Nanobody variants against a YCII-related domain-containing protein

The target is a YCII-related domain-containing protein from Paraburkholderia.

Target, numbered from the first residue shown: MNLSDSARLLLRQMLQKPLYVVVRVPNDMSRFDELIEDHLKWAIAAEGRGELFASGPFFDERGEPGTSGGMSILRATSIEEVQTILSDDPFIQEKVYTASIRKWLLMEGGITVNLRFADRSYTLE

Starting nanobody, numbered the same way: EVQLVESGGGLVQAGGSLRLSCVASGITISNDWMAWYRQPPGNERDWVATINPGSTRYADSVKGRFTVSRDNAKNTLYLQMNSLEPEDTATYYCWDDDNMIWGQGTLVTVSS

Computed backbone of the complex, before any changes:
Amino acid sequence: MNLSDSARLLLRQMLQKPLYVVVRVPNDMSRFDELIEDHLKWAIAAEGRGELFASGPFFDERGEPGTSGGMSILRATSIEEVQTILSDDPFIQEKVYTASIRKWLLMEGGITVNLRFADRSYTLE
Amino acid sequence: EVQLVESGGGLVQAGGSLRLSCVASGITISNDWMAWYRQPPGNERDWVATINPGSTRYADSVKGRFTVSRDNAKNTLYLQMNSLEPEDTATYYCWDDDNMIWGQGTLVTVSS
Repeated sequence: MNLSDSARLLLRQMLQKPLYVVVRVPNDMSRFDELIEDHLKWAIAAEGRGELFASGPFFDERGEPGTSGGMSILRATSIEEVQTILSDDPFIQEKVYTASIRKWLLMEGGITVNLRFADRSYTLE
Repeated sequence: EVQLVESGGGLVQAGGSLRLSCVASGITISNDWMAWYRQPPGNERDWVATINPGSTRYADSVKGRFTVSRDNAKNTLYLQMNSLEPEDTATYYCWDDDNMIWGQGTLVTVSS
């Protein structure tokens, strides 16, 4: 790869956080309604453990979220660790979804947090 | 200079215990995602354990026998290895995922 000096400088300034993109692919949706609450509890627990960076469902062709799979961004130190984290997800355990895993380098983007002291509130943009 | 230096390896009989240390210099590891890996003779490096600020995870082959921890005051990561088996024989490496840095490794040999 032959990067210019200016390109090298830009890349060096960026965040370089390795993460894992997990795409949940529909497989056997028959138990979806039964297992969704436990899946959400798994996601909340993974977030509390620092393992879940971001997550959510895809929209289907009719514009409805929830039944066309989803995506989770996990923080882990190896793909084997990602597989261990996913093994606790009821949707994976019961094969509602299968998982496609790719390592991903987060480099640019952003979130703005606005804090207000008067009512102890925040907004995200 | 940023370094991770492992120590505590050696020869131990099956059923024995060892504690490995990984001392960091040039960086502070207290909030880093740190891992232990091992490389058995003639094989690839295998993930062993991860510690993040709030939790730990273990490979199935070591769960219940190994414990990862850290001492923030000493800037040191530990791996306590109990009930060692000959299959645990490997060079053990410390990994800092935040800084993407390996240590040089420490050899553990478990004899039957």

The structures and binding effects described here are all computed by models; none has been measured in an experiment.

Variant 1. The starting nanobody is the first current lead, and the mutation is A35R, in CDR1. Ala35 is a small residue that packs against the target's Thr77. Replacing it with arginine brings a large predicted loss, so the lead stays unchanged. The model finds no reliable placement for the new side chain. A likely reason is size: a long, charged arginine is hard to fit where a methyl group sat against the target.

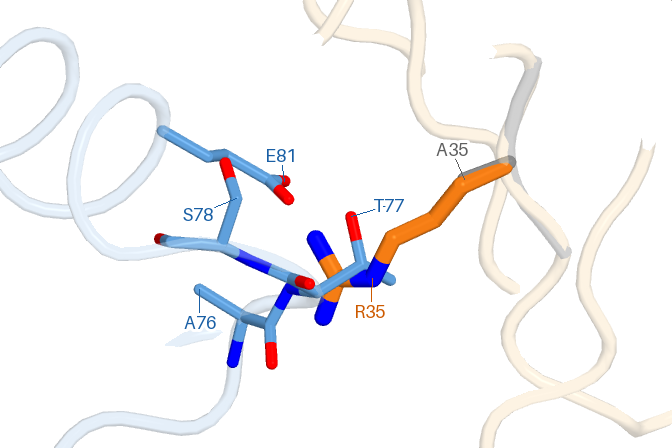
A35R laid onto the earlier design's pose, with the old side chain in gray, the new one in orange and the target's Ala76, Thr77, Ser78 and Glu81 in blue. Dashes in these pictures mark polar contacts in a single prediction; the text follows the consensus of the predictions, so the two can differ.

Variant 2. The mutation is R57V, in CDR2. Arg57 forms salt bridges with the target's Glu51 and Asp88 and packs on Glu81 and Ile85, although it also sits near the like-charged Arg49. The change is predicted to be severely damaging, and Arg57 is kept. Valine gets no dependable pose. It carries no charge, so it cannot replace the salt bridges to the two acids, which probably explains much of the loss.

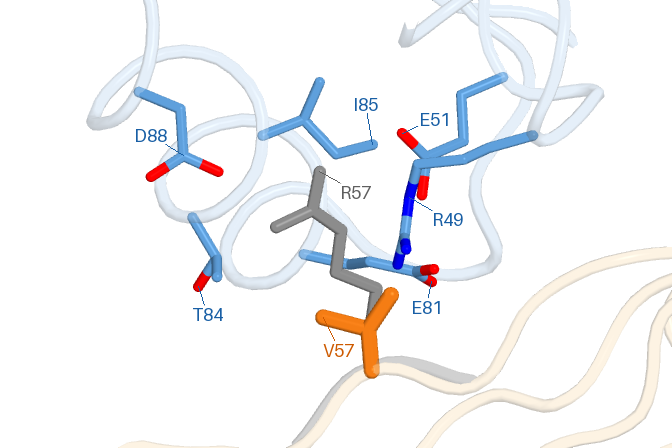
R57V laid onto the earlier design's pose, near the target's Arg49, Glu51, Glu81, Thr84, Ile85 and Asp88.

Variant 3. The mutation is Y58F, also in CDR2. Tyr58 lies at the edge of the interface and only grazes the target's Thr84. Removing its hydroxyl is predicted to be tolerated, with affinity about level, and the lead does not change. Phe58 makes the same slight contact with Thr84. The hydroxyl had no listed partner on the target, so little seems to be lost with it.

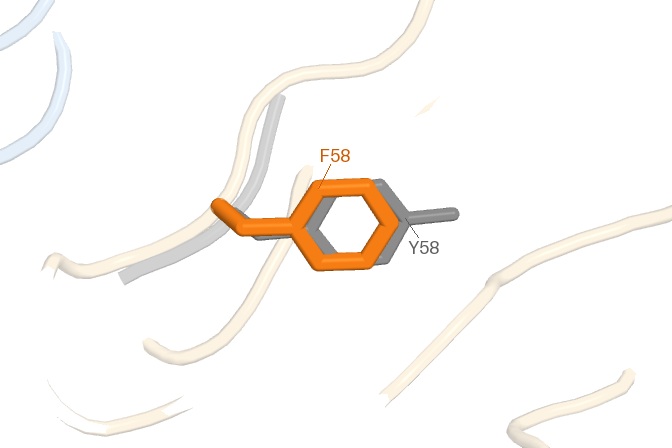
Y58F in close-up, with no target residue near enough to be drawn.

Variant 4. The mutation is W33D, in CDR1. Trp33 spreads over the target's Gly50, Glu51, Arg75 and Ala76. Predicted affinity falls sharply with aspartate here, and the tryptophan stays in the lead. Asp33 has no pose the model trusts. Aspartate could in principle attract Arg75, but it is small and lacks the broad aromatic surface that covered four target residues, which is the probable cause.

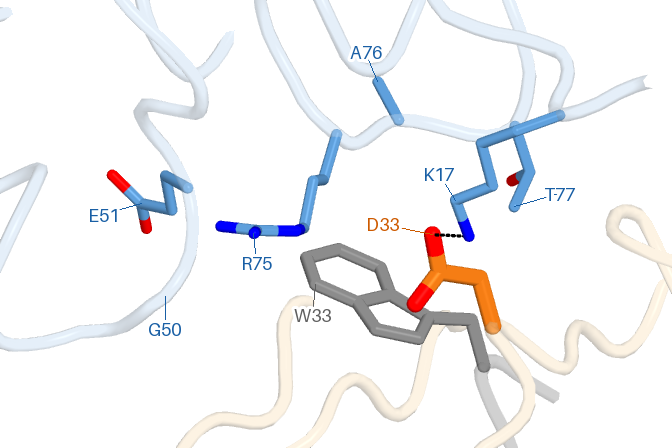
W33D beside the target's Lys17, Gly50, Glu51, Arg75, Ala76 and Thr77.

Variant 5. The mutation is A59K, at the end of CDR2. Ala59 has no steady contact with the target. The lysine is expected to enhance affinity, a plain gain, and this variant becomes the current lead. Lys59 now packs on the target's Glu80 and forms a salt bridge with it. Opposite charges meeting at a position that previously contributed nothing is a reasonable explanation.

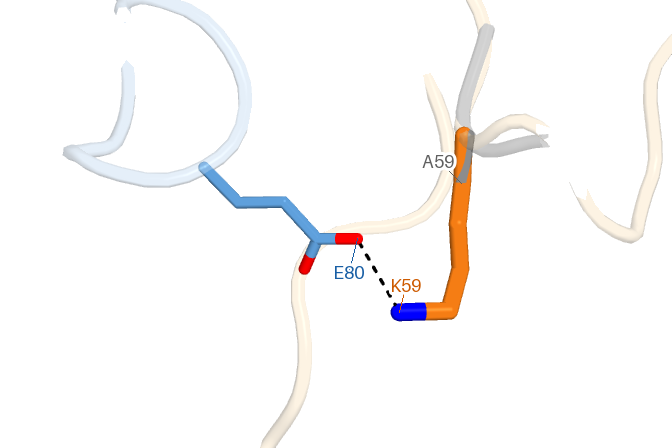
A59K beside the target's Glu80.

Variant 6. On the A59K lead, the mutation is D97R, in CDR3. Asp97 forms a salt bridge with the target's Arg75 and packs on Thr77. Reversing its charge produces a large predicted loss, and the lead keeps Asp97. Arg97 turns to other partners: its side chain hydrogen-bonds to the backbone of the target's Pro18 and Ala76 and packs on Pro18. Meanwhile, the binder's Asp98 loses its salt bridge with Arg75, and Arg57 no longer packs on Glu81. A positive charge near Arg75 likely replaces attraction with repulsion.

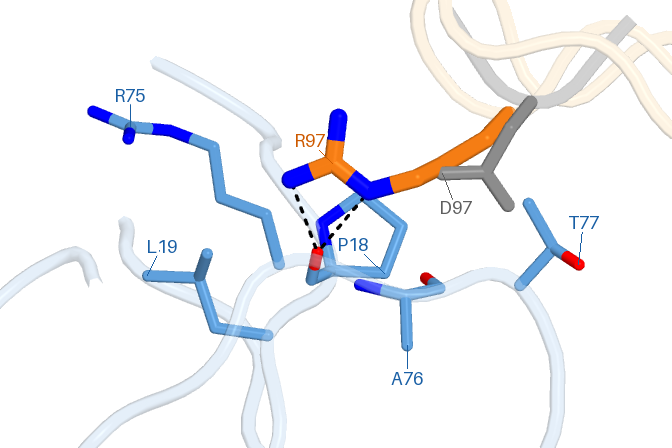
D97R among the target's Pro18, Leu19, Arg75, Ala76 and Thr77.

Variant 7. The mutation is D98P, next door in CDR3. Asp98 makes one listed contact, a salt bridge with the target's Arg75. Proline at this position is predicted to be highly damaging, and the lead is retained. No trustworthy pose emerges for Pro98. Proline has no charge to offer Arg75, and its rigid ring may also disturb the loop; this single change cannot separate the two effects.

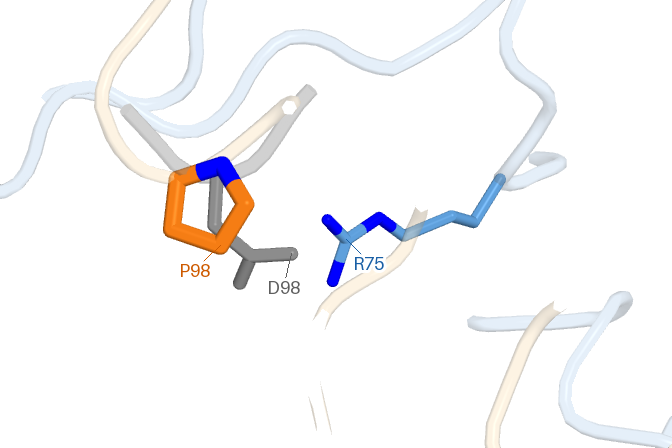
D98P laid onto the earlier design's pose, near the target's Arg75.

Variant 8. Three CDR2 mutations arrive together: T50L, N52K and S55L. Thr50 hydrogen-bonds to the target's Thr77 and Glu81 and packs on both. The side chains of Asn52 and Ser55 hydrogen-bond to the backbone of Arg49, and Ser55 also packs on that residue. The trio is expected to reduce affinity greatly, and none of it is carried forward. All three new side chains lack a confident position. Several polar contacts are put at risk at once, but the share belonging to each mutation cannot be told from this variant.

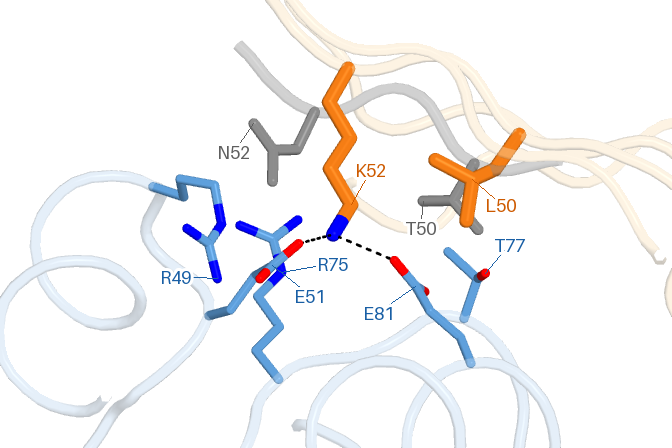
T50L and N52K near the target's Arg49, Glu51, Arg75, Thr77 and Glu81.

Variant 9. Another triple combines S55M and R57T in CDR2 with D98G in CDR3. In the lead, Ser55 touches the target's Arg49, Arg57 bridges Glu51 and Asp88, and Asp98 bridges Arg75. Predicted affinity drops by a large margin, and the lead stands. The model cannot settle any of the three replacements. Two charged residues are gone, which fits the losses seen with R57V and D98P alone, though the effect of S55M remains hidden.

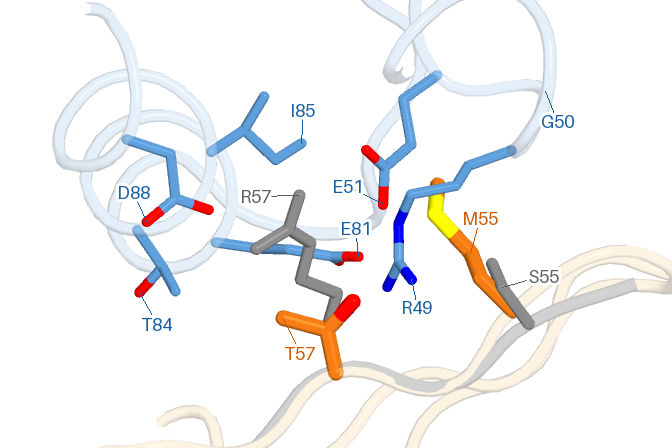
S55M and R57T laid onto the earlier design's pose, near the target's Arg49, Gly50, Glu51, Glu81, Thr84, Ile85 and Asp88.

Variant 10. The mutation is W33R, returning to CDR1. In the current lead, Trp33 packs on the target's Gly50, Glu51 and Arg75. Arginine gives a plain predicted loss, so Trp33 remains. Arg33 does find contacts: a salt bridge with the target's Glu81, and packing on Arg75 along with a hydrogen bond to its backbone. The binder's Tyr37 also gains contact with Thr77, but Asp97 gives up its salt bridge with Arg75. The new polar contacts apparently do not repay the lost aromatic surface.

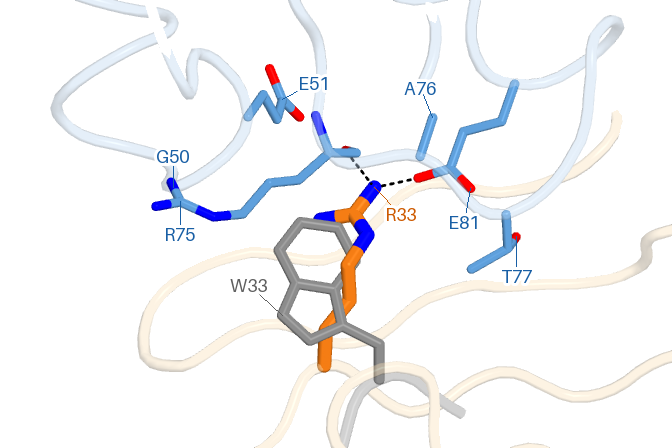
W33R among the target's Gly50, Glu51, Arg75, Ala76, Thr77 and Glu81.

Variant 11. The mutation is N52W, in CDR2. The side chain of Asn52 hydrogen-bonds to the backbone of the target's Arg49. Tryptophan is predicted to be strongly damaging, and Asn52 is retained. Trp52 has no well-defined pose. It is much larger and less polar than asparagine, so it probably neither fits the same space nor replaces the hydrogen bond.

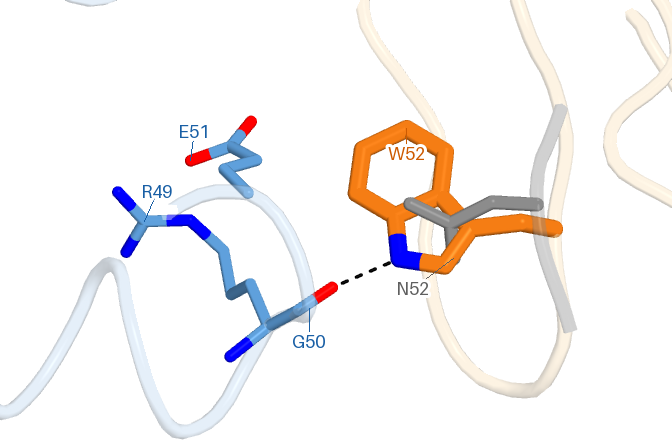
N52W near the target's Arg49, Gly50 and Glu51.

Variant 12. The mutation is R57S. As before, Arg57 bridges the target's Glu51 and Asp88 and packs on Glu81 and Ile85. The serine variant shows a plain predicted loss, and the lead is not replaced. Ser57 keeps a foothold, hydrogen-bonding to Glu81 and packing on it. The binder's Ser55 and Thr56 both lose their hydrogen bonds to Arg49. Serine is polar but short and uncharged, so the missing salt bridges are the likely cost.

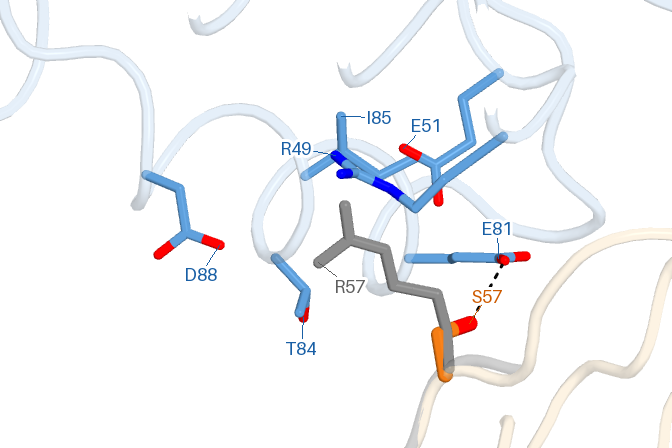
R57S near the target's Arg49, Glu51, Glu81, Thr84, Ile85 and Asp88.

Variant 13. The mutation is D97T, in CDR3. Asp97 bridges the target's Arg75 and packs on Thr77. Threonine is expected to reduce affinity by a wide margin, leaving the lead as it was. Thr97 is not placed with any confidence. Like arginine at this position, it lacks the negative charge that pairs with Arg75, and that shared feature is the simplest explanation.

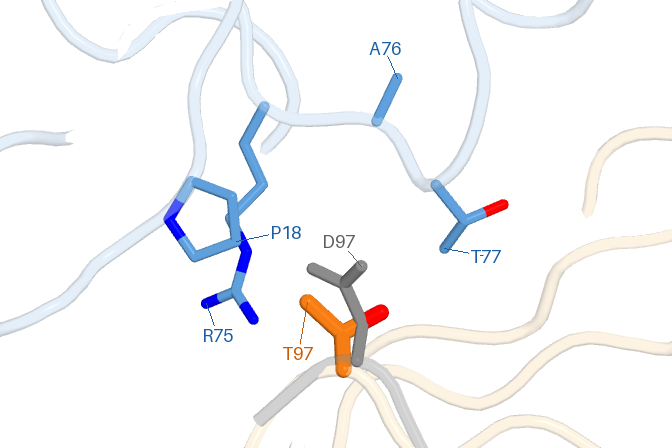
D97T laid onto the earlier design's pose, near the target's Pro18, Arg75, Ala76 and Thr77.

Variant 14. Y58F appears again, this time on the lead that carries A59K. Tyr58 still does no more than brush the target's Thr84. The mutation is again predicted to be tolerated, with no real change, and the lead keeps its tyrosine. Phe58 repeats the same marginal contact. Lys59 next door does not seem to alter how little this position matters.

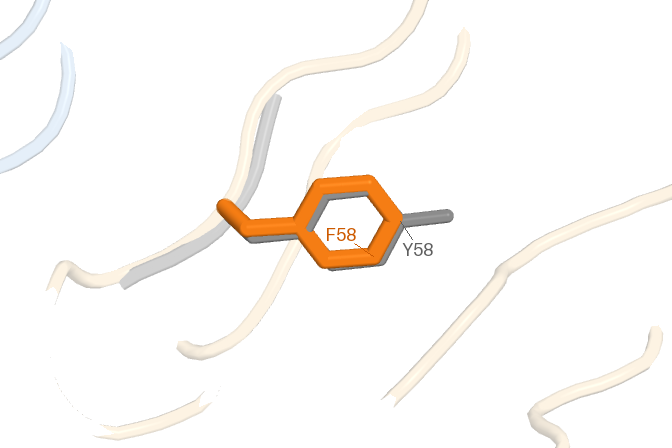
Y58F on the A59K background, with no target residue near enough to be drawn.

Variant 15. The mutation is T50I, in CDR2. Thr50 hydrogen-bonds to the target's Thr77 and Glu81 and packs on both. Predicted affinity falls heavily, and Thr50 stays. Ile50 receives no firm pose. Isoleucine is close to threonine in shape but has no hydroxyl, so the loss of hydrogen bonding is the probable reason.

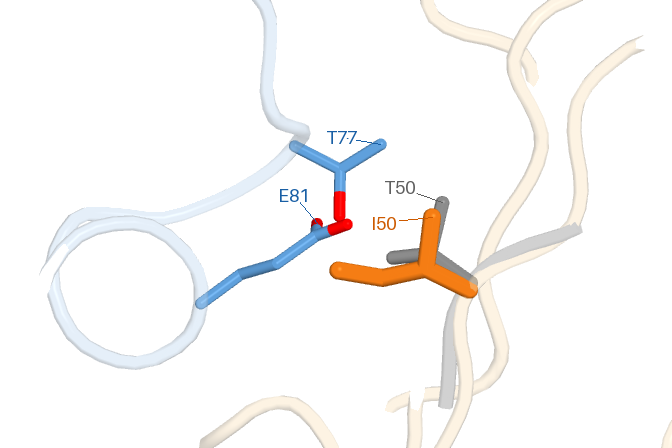
T50I laid onto the earlier design's pose, near the target's Thr77 and Glu81.

Variant 16. The mutation is G54Y, at the tip of CDR2. Gly54 has no side chain and makes no steady contact with the target. Tyrosine is predicted to be advantageous, a plain gain, and the variant becomes the current lead. Tyr54 packs on the target's Arg49 and Gly50. An aromatic ring plausibly adds contact surface where there was none.

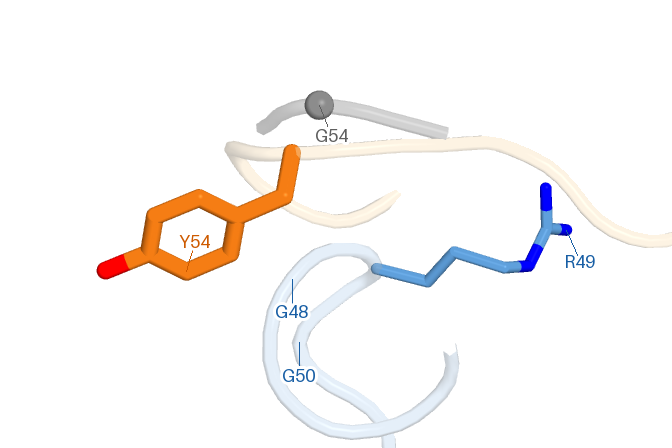
G54Y beside the target's Gly48, Arg49 and Gly50.

Variant 17. On the lead with A59K and G54Y, three mutations come together: D32N in CDR1, S55R in CDR2 and M100E in CDR3. Ser55 touches the target's Arg49; Asp32 and Met100 have no steady contact. The set yields a plain predicted gain, and all three are carried forward. Arg55 packs on Arg49 and Glu51 and forms salt bridges with Glu51 and Glu81. Glu100 only skims Gln16 and Pro18, while Asn32 still touches nothing. The binder's Thr56 loses its backbone hydrogen bond to Arg49. Arg55's new salt bridges are the most visible change, but the gain cannot be assigned to one mutation.

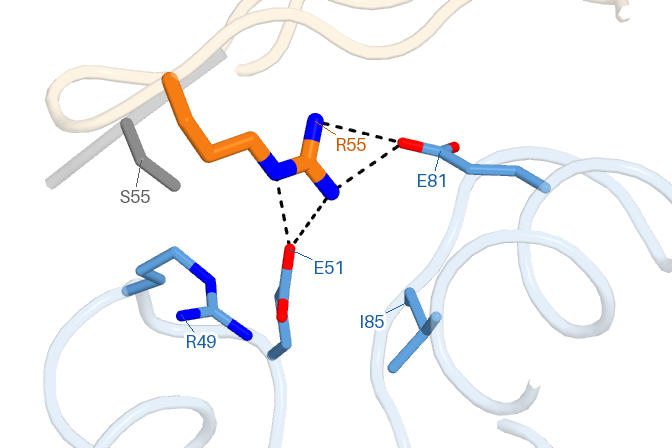
S55R among the target's Arg49, Glu51, Glu81 and Ile85.

Variant 18. The mutation is R55F, on the new lead. Arg55 bridges the target's Glu51 and Glu81 and packs on Arg49 and Glu51. Phenylalanine causes a large predicted loss, and Arg55 is kept. Phe55 has no reliable pose. An aromatic ring cannot form salt bridges with the two glutamates, which suggests that charge matters here in this background.

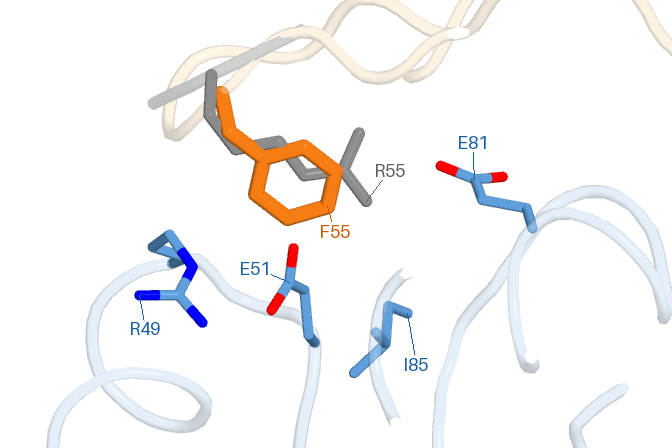
R55F laid onto the earlier design's pose, near the target's Arg49, Glu51, Glu81 and Ile85.

Variant 19. The mutation is D97Q, in CDR3. Asp97 bridges the target's Arg75 and packs on Thr77. Even this modest swap is predicted to be very damaging, and the lead holds. Gln97 still packs on Thr77, and its side chain hydrogen-bonds to the backbone of Ala76; the binder's Trp33 also picks up contact with Ala76. What is missing is the salt bridge with Arg75, so negative charge again looks like the key feature.

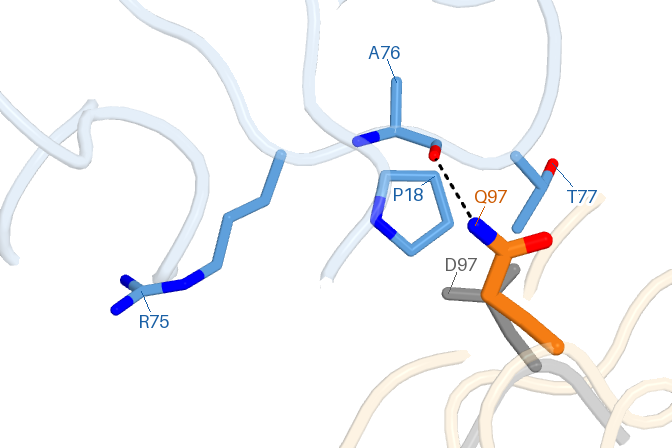
D97Q near the target's Pro18, Arg75, Ala76 and Thr77.

The best design overall is the lead from variant 17, carrying D32N, G54Y, S55R, A59K and M100E, with a large predicted gain over the starting nanobody.

Final design: EVQLVESGGGLVQAGGSLRLSCVASGITISNNWMAWYRQPPGNERDWVATINPYRTRYKDSVKGRFTVSRDNAKNTLYLQMNSLEPEDTATYYCWDDDNEIWGQGTLVTVSS

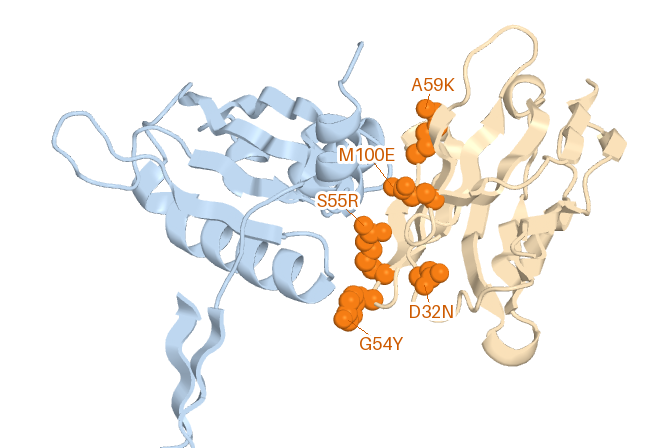
The whole final complex, with the target in pale blue, the binder in pale orange and the side chains that differ from the start as orange spheres.

What this target wants from a binder, according to the predictions, is charge matched to charge around a polar and aromatic core. In CDR3, position 97 favors aspartate: arginine, threonine and glutamine all lose heavily, and each lacks the negative charge that pairs with the target's Arg75. Asp98 appears to serve the same partner, though only proline was tried there alone. In CDR2, Arg57 suits the acidic patch of Glu51 and Asp88; valine and serine both fall short, serine less severely. Lys59 adds a favorable partner for Glu80. Arg55 probably helps through Glu51 and Glu81, but its gain came alongside D32N and M100E, whose own effects remain unknown.

Among the uncharged positions, Trp33 is favored for its broad aromatic surface, and Tyr54 for packing on Arg49 and Gly50. Thr50 and Asn52 should stay small and polar to keep their hydrogen bonds, and position 35 is best left small, judging from arginine alone. Position 58 tolerates phenylalanine and offers little either way. The predictions advise against placing positive charge near Arg75, greasy side chains where CDR2 makes polar contacts, or bulk in tight spots.